# Nanobody variants against a Bacteroidota DUF547 domain-containing protein

The starting design was a nanobody (VHH) modelled against a DUF547 domain-containing protein from Bacteroidota, which it met mainly through CDR2. All structures and changes in binding described here were computed, not measured.

Target sequence: MENLNSLLSLSGKLLLNVKMNLDTKAEELKLKNIDLIQLNNELNTDEAKKTFWINIYNAYYQILANRLKLQRKNIFTQKEIIIAKSHFSLDDIEHGILRNCSLKWGFGYFPNPFCSLLIRNLTVQKIDFRIHFALNCGAKSCPPIAFYTLEKLDKQLDEATYSFILSETTIDMNNKTISTSKLLHWYRGDFGDTKGIKETLKKVLELDITTYKLCFNNYSWETHLENYA

Starting nanobody: QGQLVESGGGLVQPGGSLRLSCADAGDGFSSKILAWYRQAPGKERELVARIFPKLSTVYADFVKGRFTISRDNAKSTLYLQMNSLKPEDTAMYYCARTELPSEYFEQKDYWGQGTRVTVSA

Folding the sequences together gives this model.
């Protein structure tokens, strides 16, 4: 119990300190100095990996947004996240680890052939499309930040999915159209193409929209930091 | 108790109008799917209308055009404006709120006690 909680708890504590505007350097140092064997042993299931890396992504997005704001650096590509003495970018975490070494720009259809051995050893075995509703990229149209735990992960991912889709989706019965977030368009392959997207929308909305035309909302990239759930 | 309380039912002649109200004391009214269902004697409960957080509306084929669902988020109140009422509309009308899935997208509806609408010739 104590050993199983150490890395997952650390990820949650980091995110909590970010939320409370407290210093994060102690937690960052602990993450830097963890043993790679410990990382692999404690994160040995997709559920543990998702819990840890979603919290890390959301914490470090906020941390790096503050650190790089005046430097005009691309926050997603900078390898400023140091865990187990290895350097990660937000893109490494999202597309390498949480998306099973998938190509960032490919609408969810293409693996990344250049995925490093380190990332391949850390990545999930199967993409869980619900992670797209859990990762906050600082934009107004991004999902809000939640604190994930191993015990509640599945319920929390469902809640994130339900809440985000309801907040972003409109239905026009007269014109038989349904419009939703561009997140589903950008990662269409992860959702199982148009059919999979419609099955997810049908399930969340409890409405058979199989014959509806699928449209996507305009996406606001306006900065919206600290959007906690 | 965070319960749904319907009101506004009654006896009306064919062609008449009624406005049903549903007060919701629960949290997060504005983020919920809300609906009106009805159950006539000896029949299964059926959907009348549904309204989504972004105000999209869905109507059963038999009531479209005659009924209007709306919500007032500031008052946490759901409405059903019923016009051109017919004897077939006689039923117990229930307000419903869909809660977040408890597991794996299985949504659970919470119901009020209902309000009776009777349309008599």
């Amino acid at each position: 119990m104590e050993n199983l909680n150490s890395l997952l708890s650390l990820s949650g504590k980091l995110l909590l300190n970010v939320k409370m505007n407290l210093d994060t350097k102690a937690e960052e140092l602990k993450l830097k100095n963890i043993d790679l064997i410990q990382l692999n042993n404690e994160l040995n299931t997709d559920e543990a990996k998702k819990t840890f890396w979603i919290n890390i992504y959301n914490a470090y997005y906020q941390i790096l947004a503050n650190r790089l704001k005046l430097q005009r650096k691309n926050i997603f590509t900078q390898k400023e996240i140091i865990i187990a003495k290895s350097h990660f970018s937000l893109d490494d975490i999202e597309h390498g680890i949480l998306r099973n070494c998938s190509l960032k720009w490919g609408f969810g259809y293409f693996p990344n052939p250049f995925c490093s051995l380190l990332i391949r050893n850390l990545t999930v075995q199967k993409i869980d499309f619900r992670i797209h509703f859990a990762l906050n990229c600082g934009a107004k149209s991004c999902p809000p930040i939640a604190f994930y735990t191993l015990e509640k992960l599945d319920k929390q991912l469902d809640e994130a999915t339900y809440s985000f889709i309801l907040s972003e989706t409109t239905i026009d019965m007269n014109n038989k159209t349904i419009s939703t977030s561009k997140l589903l368009h950008w990662y269409r392959g992860d959702f199982g193409d148009t059919k999979g997207i419609k099955e997810t929308l049908k399930k969340v909305l409890e409405l058979d929209i199989t014959t509806y035309k699928l449209c996507f909302n305009n996406y606001s990239w306006e900065t919206h930091l600290e959007n906690y759930a | 108790q965070g319960q749904l309380v319907e009101s506004g039912g009654g006896l009306v002649q064919p062609g008449g109008s009624l406005r049903l109200s549903c007060a919701d004391a629960g949290d997060g009214f504005s983020s919920k799917i809300l609906a009106w269902y009805r159950q006539a004697p000896g029949k299964e409960r059926e959907l009348v209308a549904r309204i989504f957080p972004k105000l999209s509306t869905v109507y059963a084929d038999f009531v479209k055009g005659r009924f209007t669902i709306s919500r007032d988020n500031a008052k946490s109140t759901l409405y059903l404006q019923m016009n051109s009422l017919k004897p077939e509309d006689t039923a117990m009308y229930y307000c419903a709120r869909t809660e977040l899935p408890s597991e794996y997208f299985e949504q659970k509806d919470y119901w009020g006690q209902g309000t009776r609408v009777t349309v008599s010739a």

Numbering runs sequentially along each chain, not by an antibody scheme. In CDR2, R50 hydrogen-bonded to the backbone of target L205 and E206, F52 lay against target I171 and L205, and K54 rested on target S167 and E168. Nanobody S56 touched target I171 and hydrogen-bonded to its backbone, while V58 covered target M173 and L207. In CDR1, I33 met target L166, and in CDR3, L100 and P101 leaned on target Y162.

Each variant was made from, and compared with, the baseline: the best design up to that point.

## R50I/L100Y

For the R50I/L100Y variant, predicted affinity fell. Isoleucine could not reproduce the hydrogen bonds from R50 to the target backbone, and tyrosine added bulk where L100 had met target Y162. Either could have hurt, but the variant had no reliable modelled position.

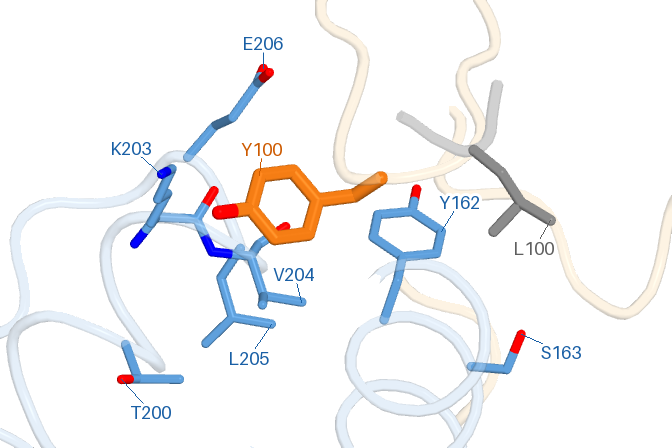
L100Y overlaid on the earlier pose near target Y162 and V204, with the old side chain gray, the new one orange and target residues blue. In every panel, a dashed line is a polar contact in that particular model; only those that persist from model to model count as bonds in the text.

## K54N

The model suggested that K54N hindered recognition of the target. Lysine's long side chain had rested on target S167 and E168, and asparagine may have been too short to do so, although its placement was uncertain.

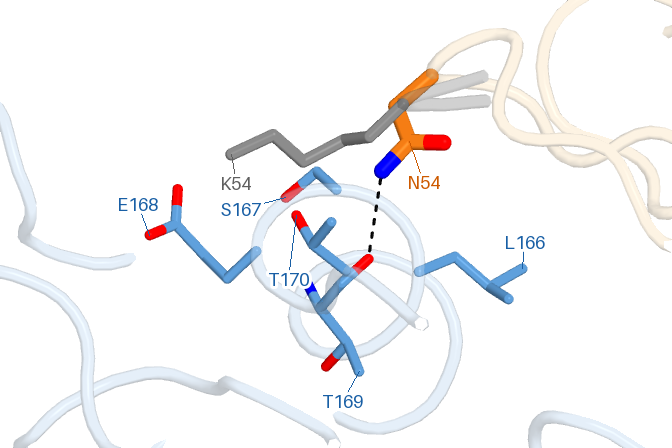
K54N beside target S167, E168 and T170.

## R50Q

The takeaway for R50Q was that predicted binding deteriorated. Glutamine can donate hydrogen bonds but lacks arginine's reach and charge, which plausibly mattered beside target L205 and the acidic E206. No dependable structure was available to check this.

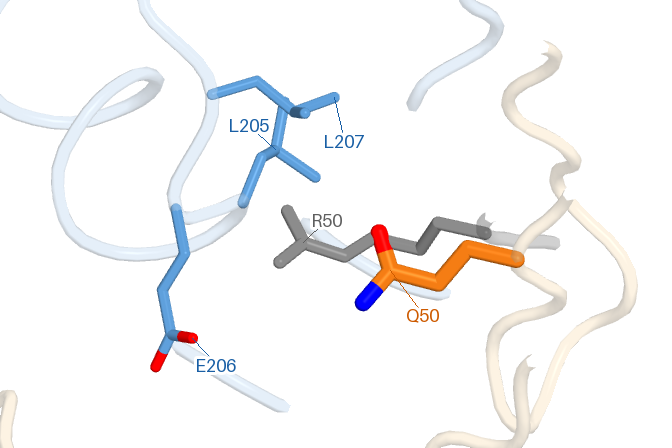
R50Q beside target L205, E206 and L207.

## S56W/F105Q

With S56W/F105Q, computed affinity dropped. Tryptophan replaced the small serine that had bonded to the backbone of target I171, whereas nanobody F105 had made no consistent contact. That made position 56 the likelier cause, but the mutations came together and the new arrangement was unresolved.

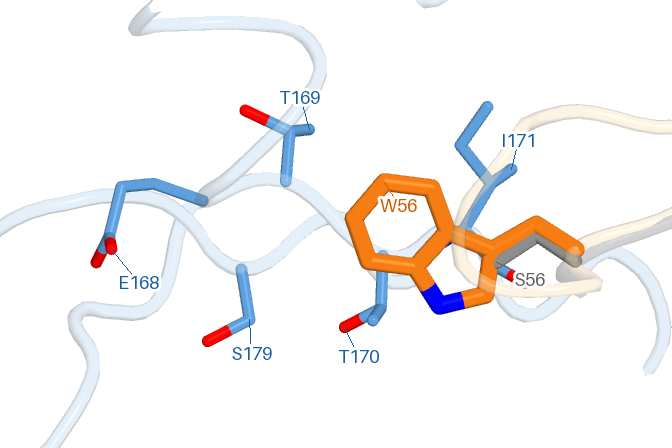
S56W overlaid on the earlier pose near target T169, T170 and I171.

## R50L/L100M

Modelling indicated that R50L/L100M impaired recognition. Methionine kept a hydrophobic side chain at the position that had faced target Y162, but leucine could not supply arginine's hydrogen bonds. The variant could not be placed with confidence, so a need for arginine remained an inference.

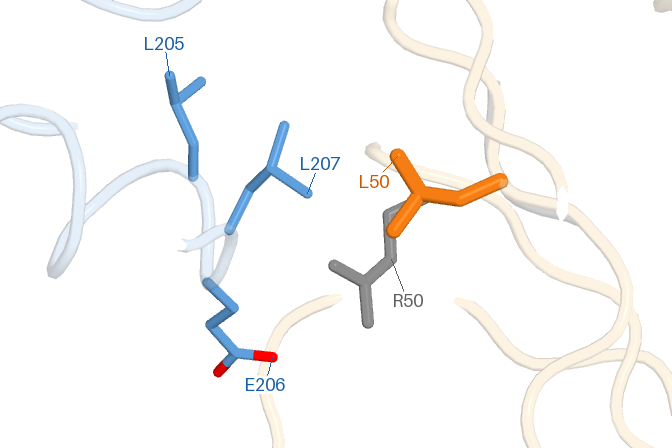
R50L overlaid on the earlier pose near target L205 and E206.

## L100I/Q107L

For L100I/Q107L, the upshot was poorer predicted binding. Isoleucine branches closer to the backbone than leucine and may have fitted target Y162 less well. Nanobody Q107 had only grazed target E206, a poor partner for leucine. Without a trustworthy pose, the cause stayed open, and the starting design remained the baseline.

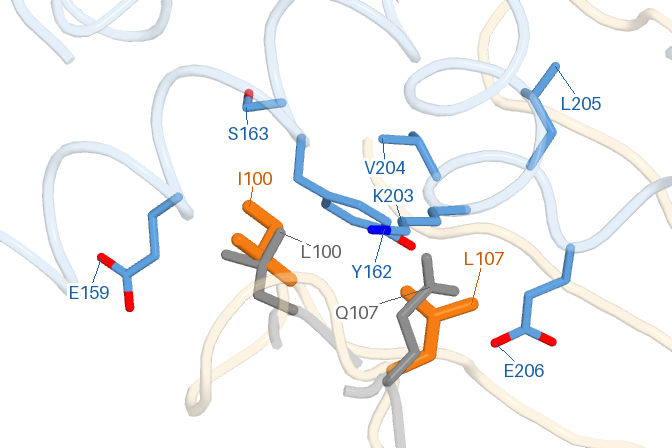
L100I/Q107L near target Y162, V204 and E206.

## F52Y

For the F52Y variant, predicted affinity rose sharply. The ring still lay against target I171 and L205, and the added hydroxyl hydrogen-bonded to the backbone of L205. Tyrosine apparently kept the hydrophobic fit while satisfying a neighbouring polar group. F52Y was carried forward.

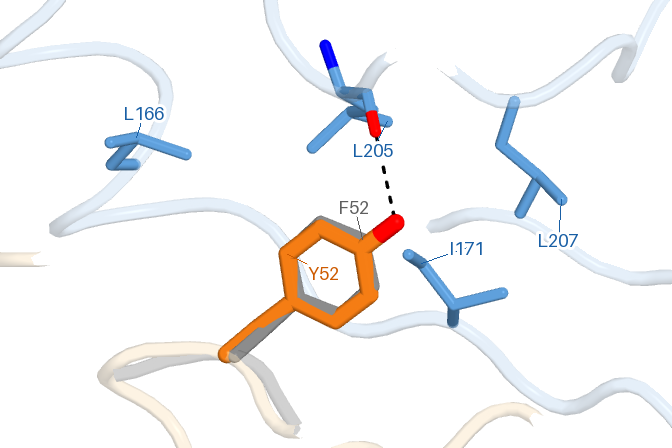
F52Y among target L166, I171, L205 and L207.

## Y52I/T98R

The model suggested that Y52I/T98R severely hindered recognition. Isoleucine removed both the ring and the hydroxyl that had engaged target L205, while a large arginine replaced a threonine that had only brushed target Y162 and E206. Losing tyrosine was a plausible cause, but it was not isolated, and no reliable pose emerged.

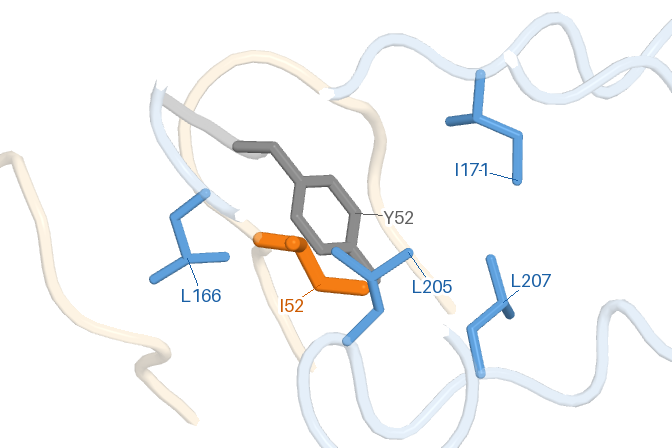
Y52I near target I171 and L205.

## S56F

The takeaway for S56F was weaker predicted binding. Phenylalanine touched target I171 and L207 but gave up serine's hydrogen bond to the I171 backbone. Nanobody Y52 traded target I171 for L207, K54 lost target E168, and V58 lost target M173. The large ring seemed to unsettle the surrounding loop.

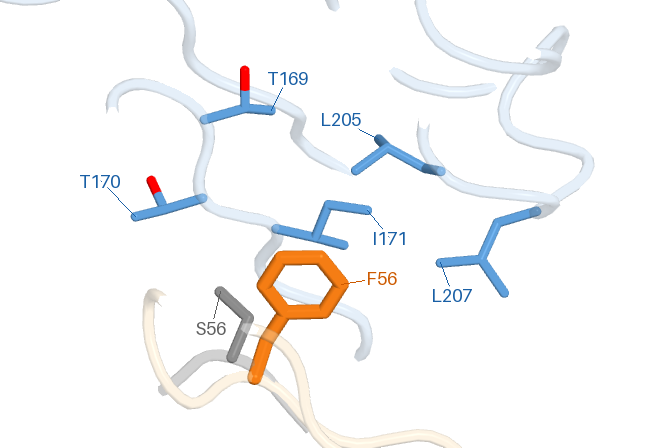
S56F beside target T170, I171 and L207.

## R50Y

With R50Y, computed affinity fell. In the baseline, R50 both hydrogen-bonded to the backbone of target E206 and formed a salt bridge with its side chain. Tyrosine merely rested against it. As with the earlier replacements, the loss of a long, positively charged donor was the likely problem.

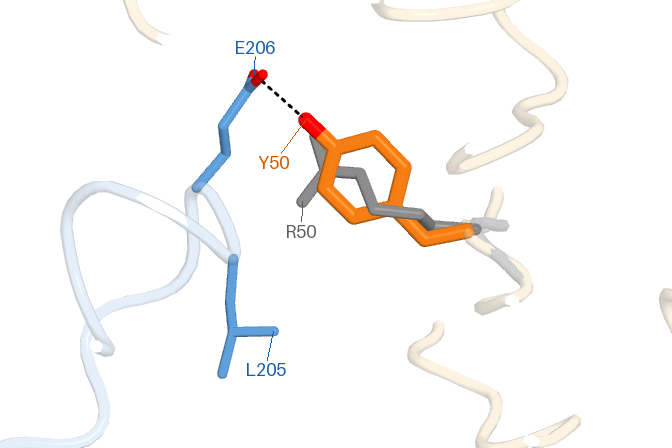
R50Y beside target L205 and E206.

## Q107R/D109R

Modelling indicated that Q107R/D109R enhanced recognition. Nanobody D109 had held a negative charge near target E206, and R109 turned that repulsion into a salt bridge. R107 also paired with E206 and kept the hydrogen bond to the backbone of target K203, though it lost glutamine's contacts with target Y162 and V204. Better charge matching probably explained the gain, and both mutations joined the baseline.

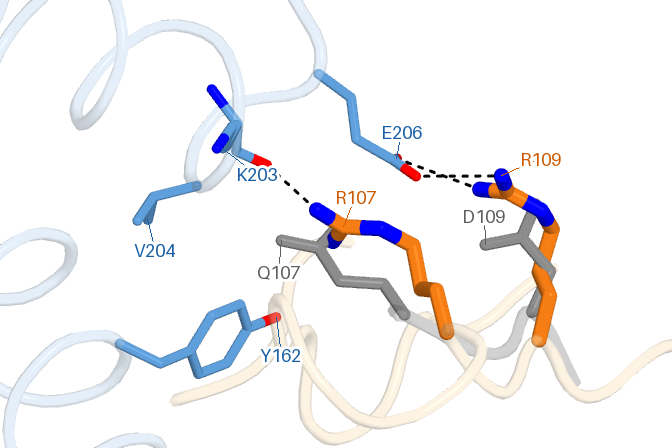
Q107R/D109R near target Y162, K203, V204 and E206.

## P101E

For P101E, the upshot was improved predicted binding. Proline had leaned on target Y162, whereas glutamate made no lasting contact, so its own interactions did not explain the gain. Nearby, nanobody S102 reached target K155, the Y104 backbone hydrogen-bonded to target D158, and nanobody F105 settled against that same aspartate. Removing proline's backbone constraint may have let CDR3 fit the target helix better. P101E was kept.

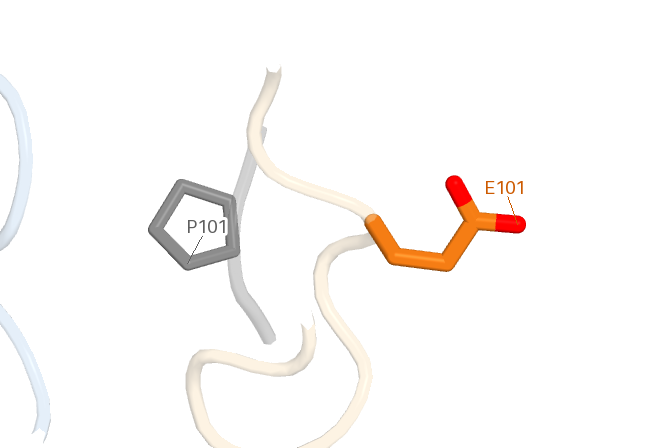
P101E with the old nanobody overlaid on the new pose and no target residue close enough to draw.

## Y104R/R107Q

For the Y104R/R107Q variant, predicted affinity stayed about level. R104 kept the backbone hydrogen bond to target D158 but lost tyrosine's contacts with target K203. Q107 gave up the salt bridge to target E206 while regaining target Y162 and V204, and nanobody R50 lost its packing against E206. Gains and losses may have cancelled, and the baseline was unchanged.

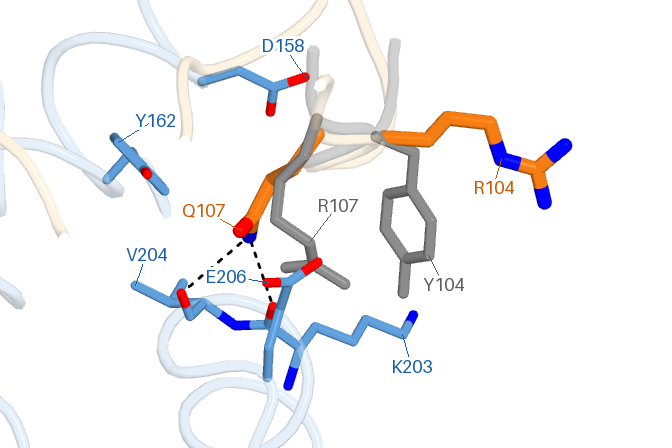
Y104R/R107Q near target D158, Y162, K203 and E206.

## P53F/S102Y

The model suggested that P53F/S102Y greatly hindered recognition. P53 had sat against target L166, but phenylalanine only skimmed L166 and S167. Y102 still touched target K155, yet nanobody Y104 lost its bond to target D158, and F105 lost target T161 and K203. New contacts from nanobody R50 and R107 evidently did not compensate. Either ring, or both, may have displaced the loops.

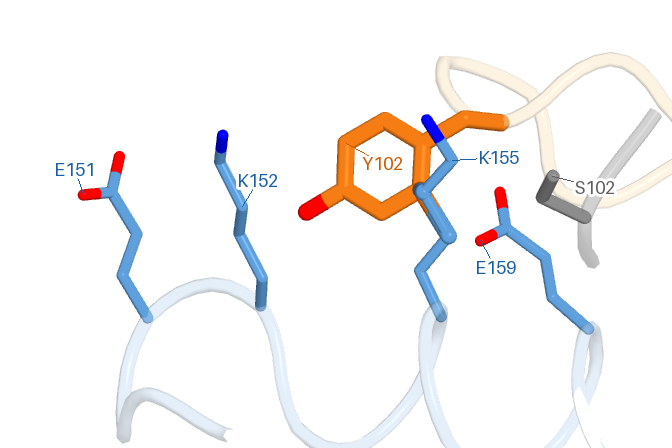
S102Y near target K152, K155 and E159, with the old nanobody overlaid on the new pose.

## F105I

The takeaway for F105I was that predicted binding deteriorated sharply. In the baseline, phenylalanine spanned target D158, T161, K203 and V204. Isoleucine touched only target D158 and Y162. Hydrophobicity alone seemed insufficient, probably because a broad ring was needed to reach both helical segments.

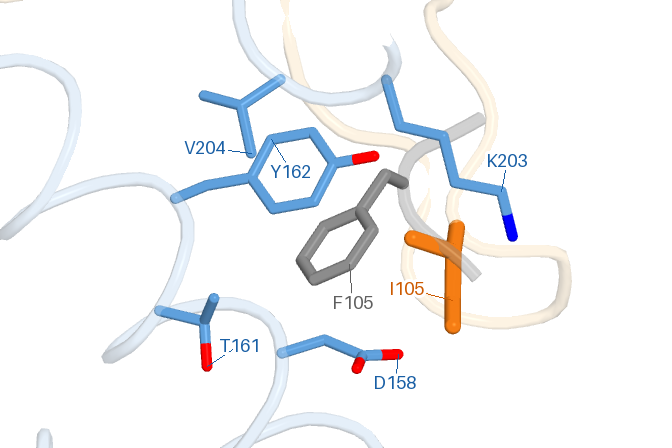
F105I among target D158, T161, Y162, K203 and V204.

## The final design: F52Y/P101E/Q107R/D109R

The best design carried F52Y/P101E/Q107R/D109R. It was predicted to bind far better than the start, with a confidently modelled interface.

Final nanobody: QGQLVESGGGLVQPGGSLRLSCADAGDGFSSKILAWYRQAPGKERELVARIYPKLSTVYADFVKGRFTISRDNAKSTLYLQMNSLKPEDTAMYYCARTELESEYFERKRYWGQGTRVTVSA

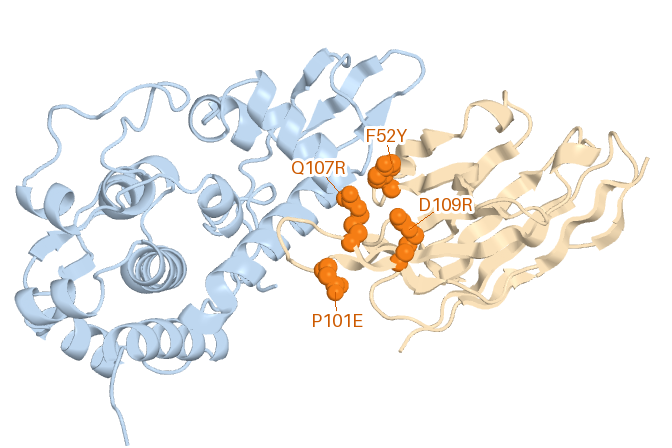
The whole final complex, with the target pale blue, the nanobody pale orange and the side chains that differ from the start as orange spheres.

## What this target wants from a binder

The predictions favored positive charge around target E206, supplied by nanobody arginines at 50, 107 and 109. Position 107 appeared the most negotiable, since glutamine served about as well when paired with Y104R. In CDR2, they favored tyrosine at 52 to cover target I171 and L205 while bonding to the backbone, a long lysine at 54, and a small, hydrogen-bonding serine at 56.

In CDR3, they favored phenylalanine at 105 to bridge the target's helical segments, and glutamate over proline at 101. Leucine remained at 100 against target Y162, though its alternatives were tested only alongside other mutations.

The changes to avoid, by these predictions, were neutral replacements for nanobody R50, bulky aromatics at 56, a smaller branched side chain at 105, aromatics at 53 and 102 together, and probably an acidic residue facing target E206.